# Nanobody swaps against a PilZ domain-containing protein

Target, a PilZ domain-containing protein from Methylobacteriaceae: MADWREAVSRGDRPARTPSPKRFRVMQQGRIVLGPEHLLPCIVRDLSPRGASLRLPRPTALPERFDLVIAGHELRTVAVQLRWQRADFAGVTFLPRD

Starting nanobody (VHH): QVQLQESGGGLVQAGGSLRLSCAASGNIRNILLNGWYRQAPGKEREFVAGILVDGFPIYADSVKGRFTISRDNAKNTVYLQMNSLKPEDTAVYYCAVWRITRGKTRNIPIYWGQGTQVTVSS

The site lay across the target's strands and adjoining loops. It mixed nonpolar residues (V32, P35, L38, V68, A70, L74) with charged ones (R30, R64, D66, E73), and the binder met it with all three CDR loops and framework residue F47. Numbering is sequential along each chain and follows no antibody scheme.

All structures and binding outcomes here were computed, and none was measured.

## 1. L52->F

All told, the L52->F mutant was predicted to bind much like the starting design, which remained the running best. In CDR2, leucine had rested against target R30, and phenylalanine reached A70 and L74 as well. However, the pose shifted: binder F47 and I58 lost target L74, and binder L32 lost target V32. Gains and losses may have cancelled.

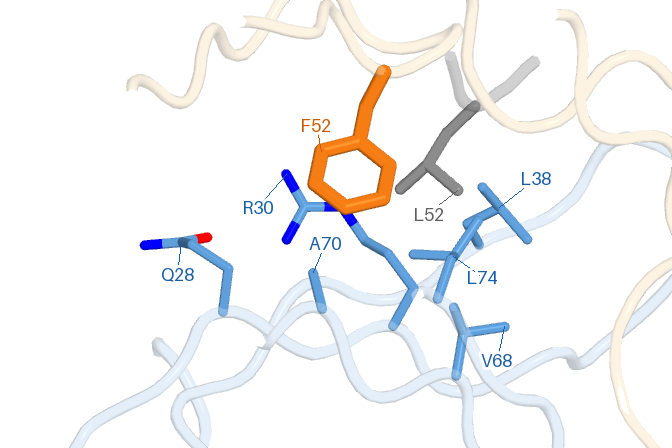
L52->F near target R30, A70 and L74, with the old side chain gray, the new one orange and target residues blue. These views use one predicted model apiece and draw its polar contacts as dashes; some don't hold up in repeat predictions, and the text doesn't count them.

## 2. V53->A

The binder was altered by V53->A, and its modelled grip stayed about as it was. The CDR2 valine had packed against target L38, which alanine only grazed, so that contact seemed to contribute little. The swap was not kept.

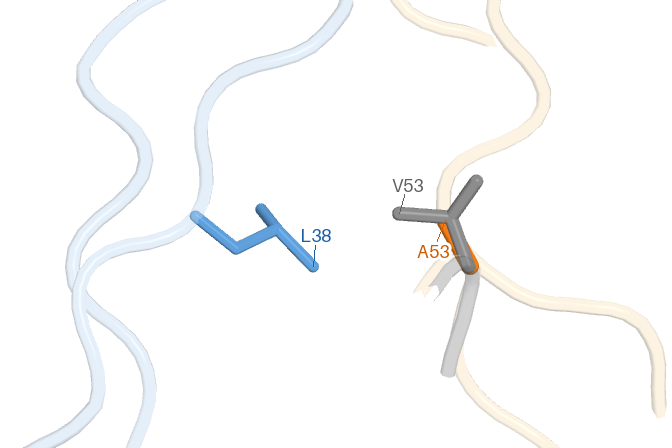
V53->A beside target L38.

## 3. G50->F, F56->Y and I100->R

Three swaps were made together: G50->F, F56->Y and I100->R. Predicted binding showed no real change, and none was retained.

In CDR2, F50 lay against target L74, which glycine had hardly reached, and position 56 moved from target Q28 to R30. In CDR3, position 100 traded packing on target P35 for a salt bridge with D66. Other CDR2 residues picked up target E36 and L38, while binder N30 lost P35. Leaving that proline may have offset the new contacts.

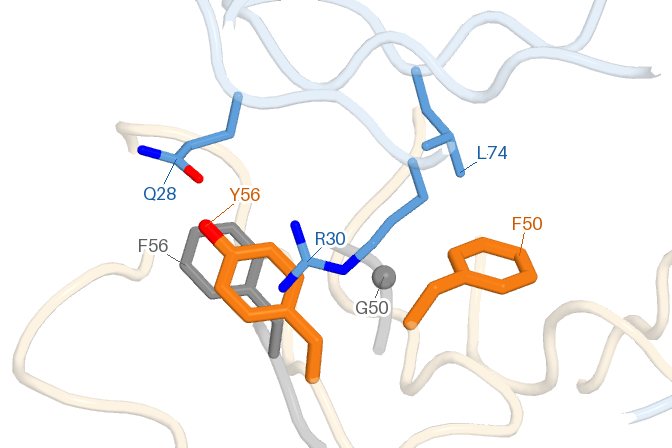
F56->Y and G50->F with target Q28, R30 and L74.

## 4. L32->K, T105->S and N107->I

For the mutant with L32->K, T105->S and N107->I, the expected strength of binding shrank, and the swaps were dropped. It could not be placed reliably on the target, so its contacts were unknown.

Beforehand, L32 in CDR1 had packed against target V32 and L38. In CDR3, T105 had only skimmed the target, and N107 had made a backbone hydrogen bond to target D66. A charged lysine facing nonpolar side chains was a plausible cause, but that swap was never tested alone.

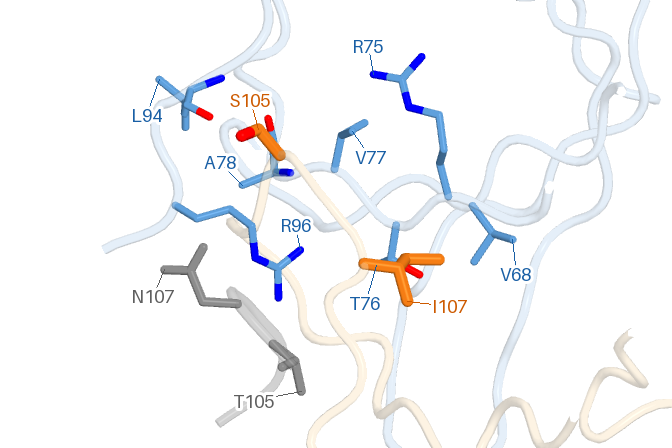
N107->I and T105->S, with the mutant laid onto the earlier design's pose near target T76, A78 and R96.

## 5. N107->S

With N107->S, the binder was predicted to engage the target about as before, and the swap was set aside. Serine made no lasting contact, giving up asparagine's backbone hydrogen bond to target D66 and its packing on R96 and D97. Binder I108 gained target T76, and binder L32 lost target V32. The asparagine's contacts appeared dispensable.

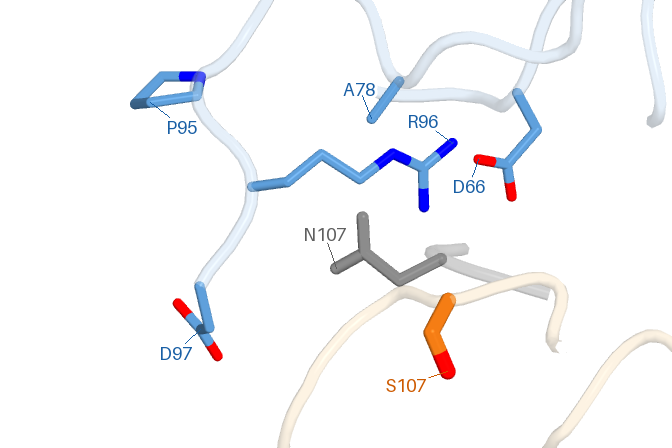
N107->S near target D66, R96 and D97.

## 6. I58->V

Basically, I58->V pushed predicted binding upward, and this mutant became the running best. The CDR2 valine kept isoleucine's contacts with target A70 and L74 and added E73, while binder L52 also reached L74. Valine is similarly branched but one carbon smaller, which may have let CDR2 settle closer.

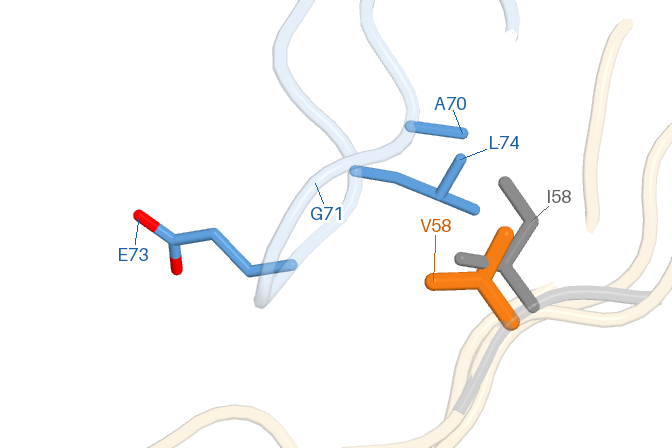
I58->V with target A70, E73 and L74.

## 7. L32->I

All told, the L32->I mutant bound more strongly in the model, and the swap was carried forward alongside V58. Leucine had touched target V32, L38 and V68, whereas isoleucine kept only V32 and L38. Binder V53 also lost target L38.

The gains lay elsewhere: binder W98 packed against and hydrogen-bonded to target T76, and binder D61 met target H72. Isoleucine branches nearer the backbone, and that shape may have adjusted how the binder sat.

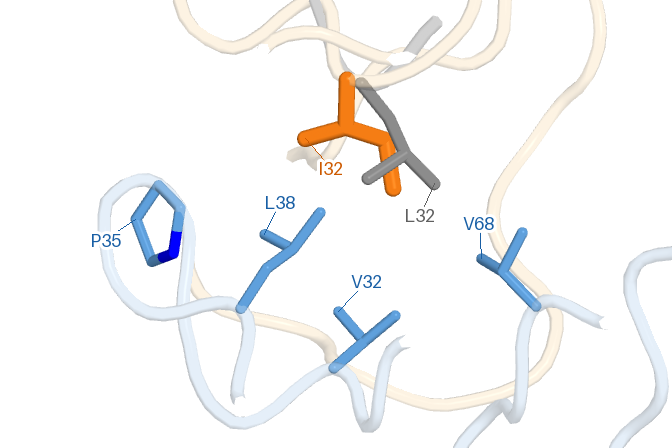
L32->I among target V32, P35, L38 and V68.

## 8. I100->L and R106->G

The binder was altered by I100->L and R106->G. Its computed grip tightened, and both CDR3 swaps joined the running best.

Binder I100 had touched target P35, and leucine extended this to V32 and G34. Binder R106 had packed on target R64 and F65, bringing two positive charges together. Glycine removed that pairing and made a backbone hydrogen bond to target D66. Among other shifts, binder T105 moved from target V32 to R64, and binder W98 lost target T76. Relief of repulsion and broader nonpolar packing were both plausible causes, and this mutant could not separate them.

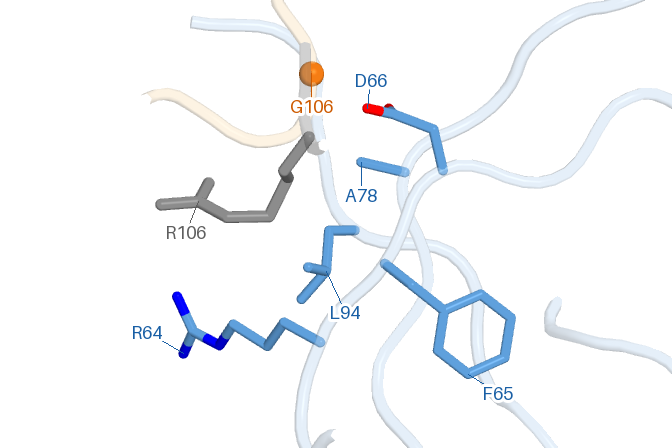
R106->G near target R64, F65 and D66.

## 9. L52->F, V53->I and P57->K

Three swaps were made in CDR2: L52->F, V53->I and P57->K. The predicted outcome was an improvement, and all were kept.

Where L52 had touched only target R30, phenylalanine also covered L38, V68 and L74. Binder I53 stayed on target L38, and position 57 had no stable contact before or after. Binder D54 and F56 gained packing on target R30, though I32, L33 and F47 gave up contacts elsewhere.

An aromatic ring suits a nonpolar patch beside an arginine. Yet L52->F alone had been neutral in mutant 1, so any benefit from it probably depended on the accompanying or earlier swaps.

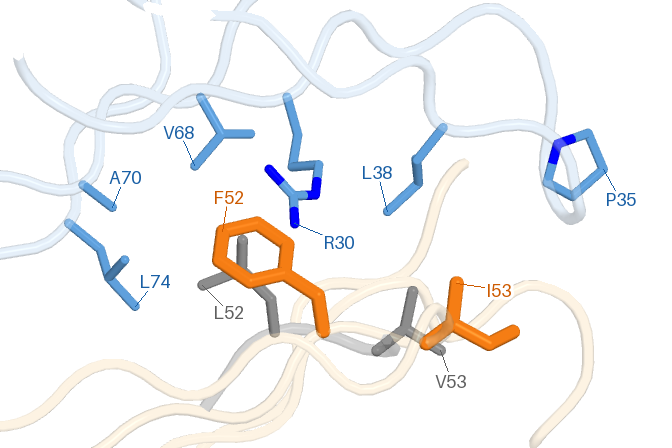
L52->F and V53->I with target R30, L38, V68 and L74.

## 10. F56->G, N107->S and I110->L

For the mutant with F56->G, N107->S and I110->L, modelled binding strength fell, and the running best stood. Binder F56 had lain against target Q28 and R30, while glycine scarcely reached R30. Binder F52 also lost target L74, although K57 gained a backbone hydrogen bond to target Q28.

Position 107 only brushed target D66 in either form, and position 110 had no persistent contact. Loss of the ring was therefore the likeliest cause, though it was not isolated.

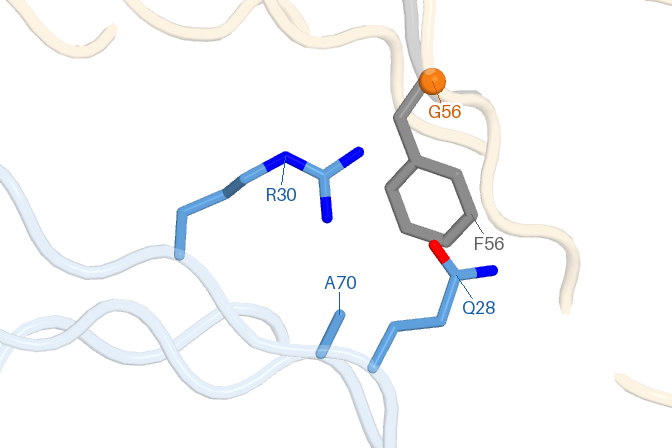
F56->G with target Q28, R30 and A70.

## 11. W98->L

With W98->L, the binder was predicted to engage the target far less readily, and the swap was discarded. The CDR3 tryptophan had packed on target L74, whereas leucine lost that contact and merely grazed T76. The broad indole ring probably filled space that a smaller nonpolar side chain could not.

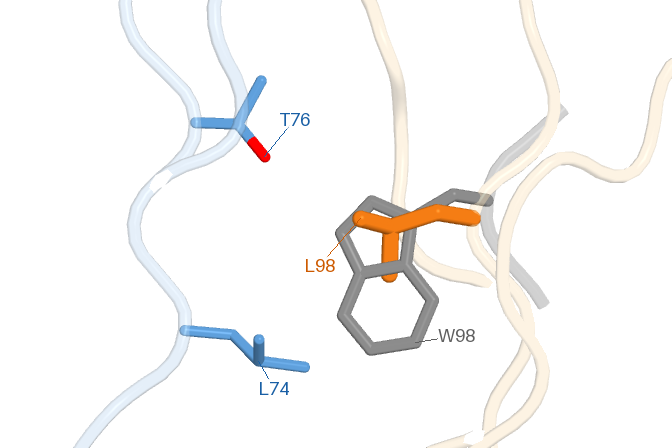
W98->L near target L74 and T76.

## 12. I32->L

Basically, I32->L pushed expected binding downward, so isoleucine stayed. It had been touching target V32 and P35, and leucine exchanged P35 for L38. This reversal agreed with mutant 7 and suggested that shape mattered here, since the two side chains are equal in size.

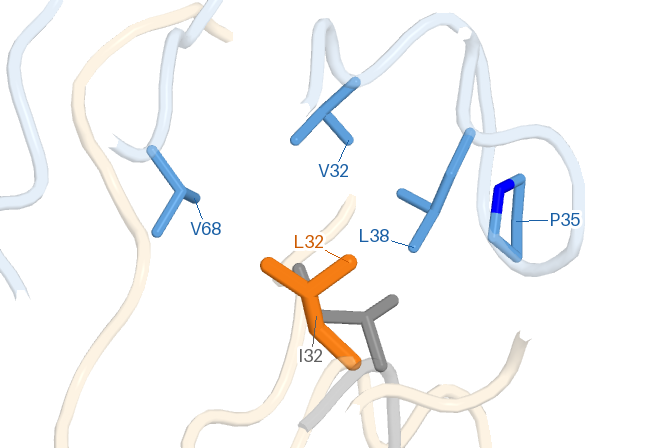
I32->L among target V32, P35, L38 and V68.

## 13. P109->R

All told, the P109->R mutant was computed to bind much like the running best, and it was not adopted. Neither residue at this CDR3 position held a contact with the target, which probably explained the tolerance.

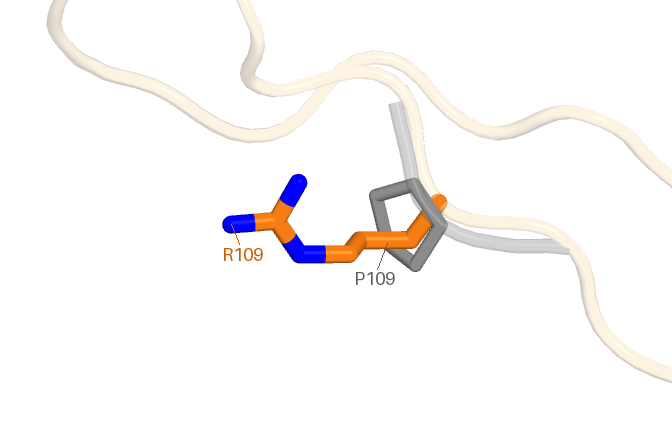
P109->R, with no target residue close enough to be drawn.

## 14. L100->F and I108->S

The binder was altered by L100->F and I108->S. Its predicted grip loosened greatly, and neither swap was kept. Phenylalanine touched target V32, G34 and P35 just as leucine had, but serine nearly lost isoleucine's packing on target D66. Binder W98 also moved from target L74 to V32 and T76. The contacts pointed toward position 108, without ruling out a cost from the bulkier F100.

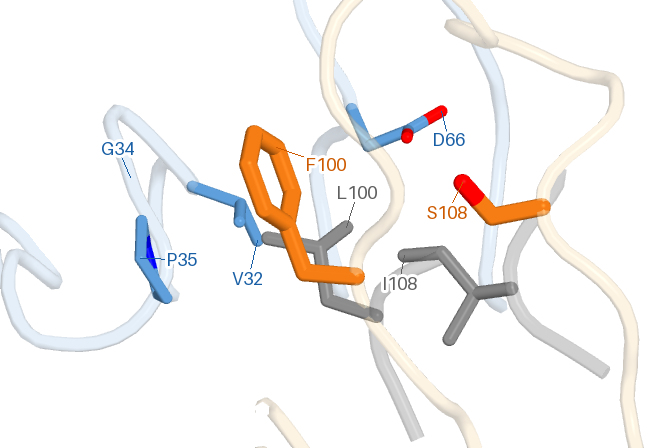
L100->F and I108->S with target V32, G34, P35 and D66.

## 15. I108->A

A single swap was made: I108->A. The outcome for modelled binding was a steep decline, and the running best was unchanged. Alanine hardly reached target D66, and binder W98 again left L74, this time for target V32, D66 and V68. Binder D54 and T105 lost packing on target R30 and F65, respectively.

Shortening residue 108 was thus enough for a large predicted loss, even without serine's polarity. Isoleucine's bulk may have both covered the target strand and held W98 in place.

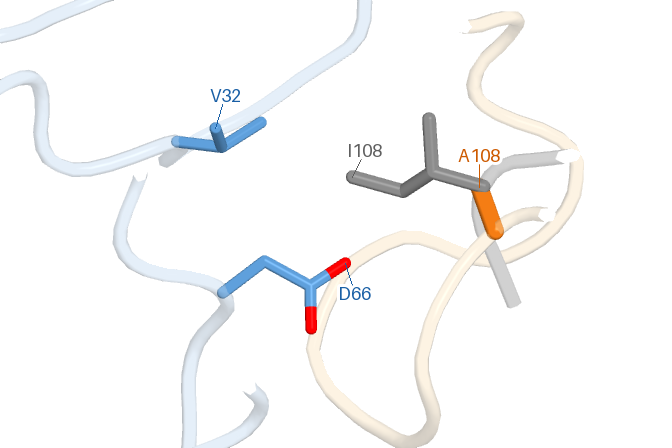
I108->A near target V32 and D66.

## 16. T105->P and N107->S

For the mutant with T105->P and N107->S, predicted binding strength persisted at about the same level, and the swaps were left out. Proline kept threonine's contact with target F65 and exchanged A78 for R64. Position 107 still only skimmed target D66, and binder I108 gained target T76. Both swapped positions appeared tolerant of these changes.

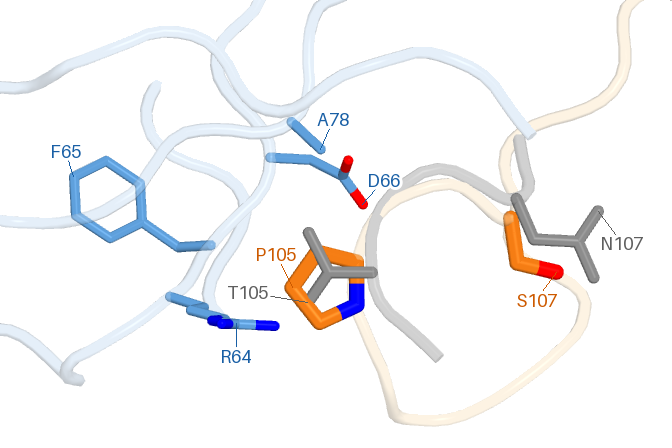
T105->P and N107->S with target R64, F65, D66 and A78.

## The final design and what the target wants

The overall best was mutant 9: QVQLQESGGGLVQAGGSLRLSCAASGNIRNIILNGWYRQAPGKEREFVAGIFIDGFKVYADSVKGRFTISRDNAKNTVYLQMNSLKPEDTAVYYCAVWRLTRGKTGNIPIYWGQGTQVTVSS

It carried L32->I, L52->F, V53->I, P57->K, I58->V, I100->L and R106->G. It was predicted to bind far better than the starting design, and its interface was modelled with confidence.

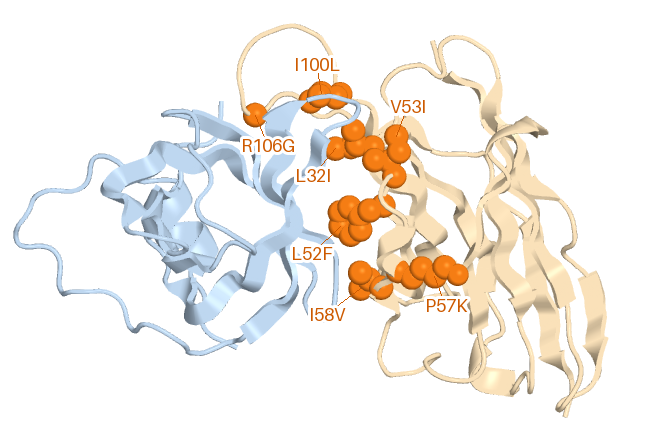
The whole final complex, with the target pale blue, the binder pale orange and the side chains that differ from the start as orange spheres.

The predictions favored well-fitted nonpolar side chains over the target's nonpolar surface. The clearest needs were a large ring at binder position 98, against target L74, and isoleucine's bulk at 108, against target D66. Isoleucine was preferred to leucine at binder position 32, by target V32 and P35, and valine to isoleucine at 58, by target A70.

With support only from combined swaps, the predictions also favored binder F52 and F56 around target R30, where binder D54 made a salt bridge. The same held for binder L100 by target P35, and for G106 with its backbone bond to target D66. Binder positions 53, 105, 107 and 109 each accepted a change with little predicted effect.

Above all, the predictions argued against shrinking binder W98 or I108. More tentatively, they argued against removing the ring at 56, placing a charge at 32, or setting a positive side chain beside target R64.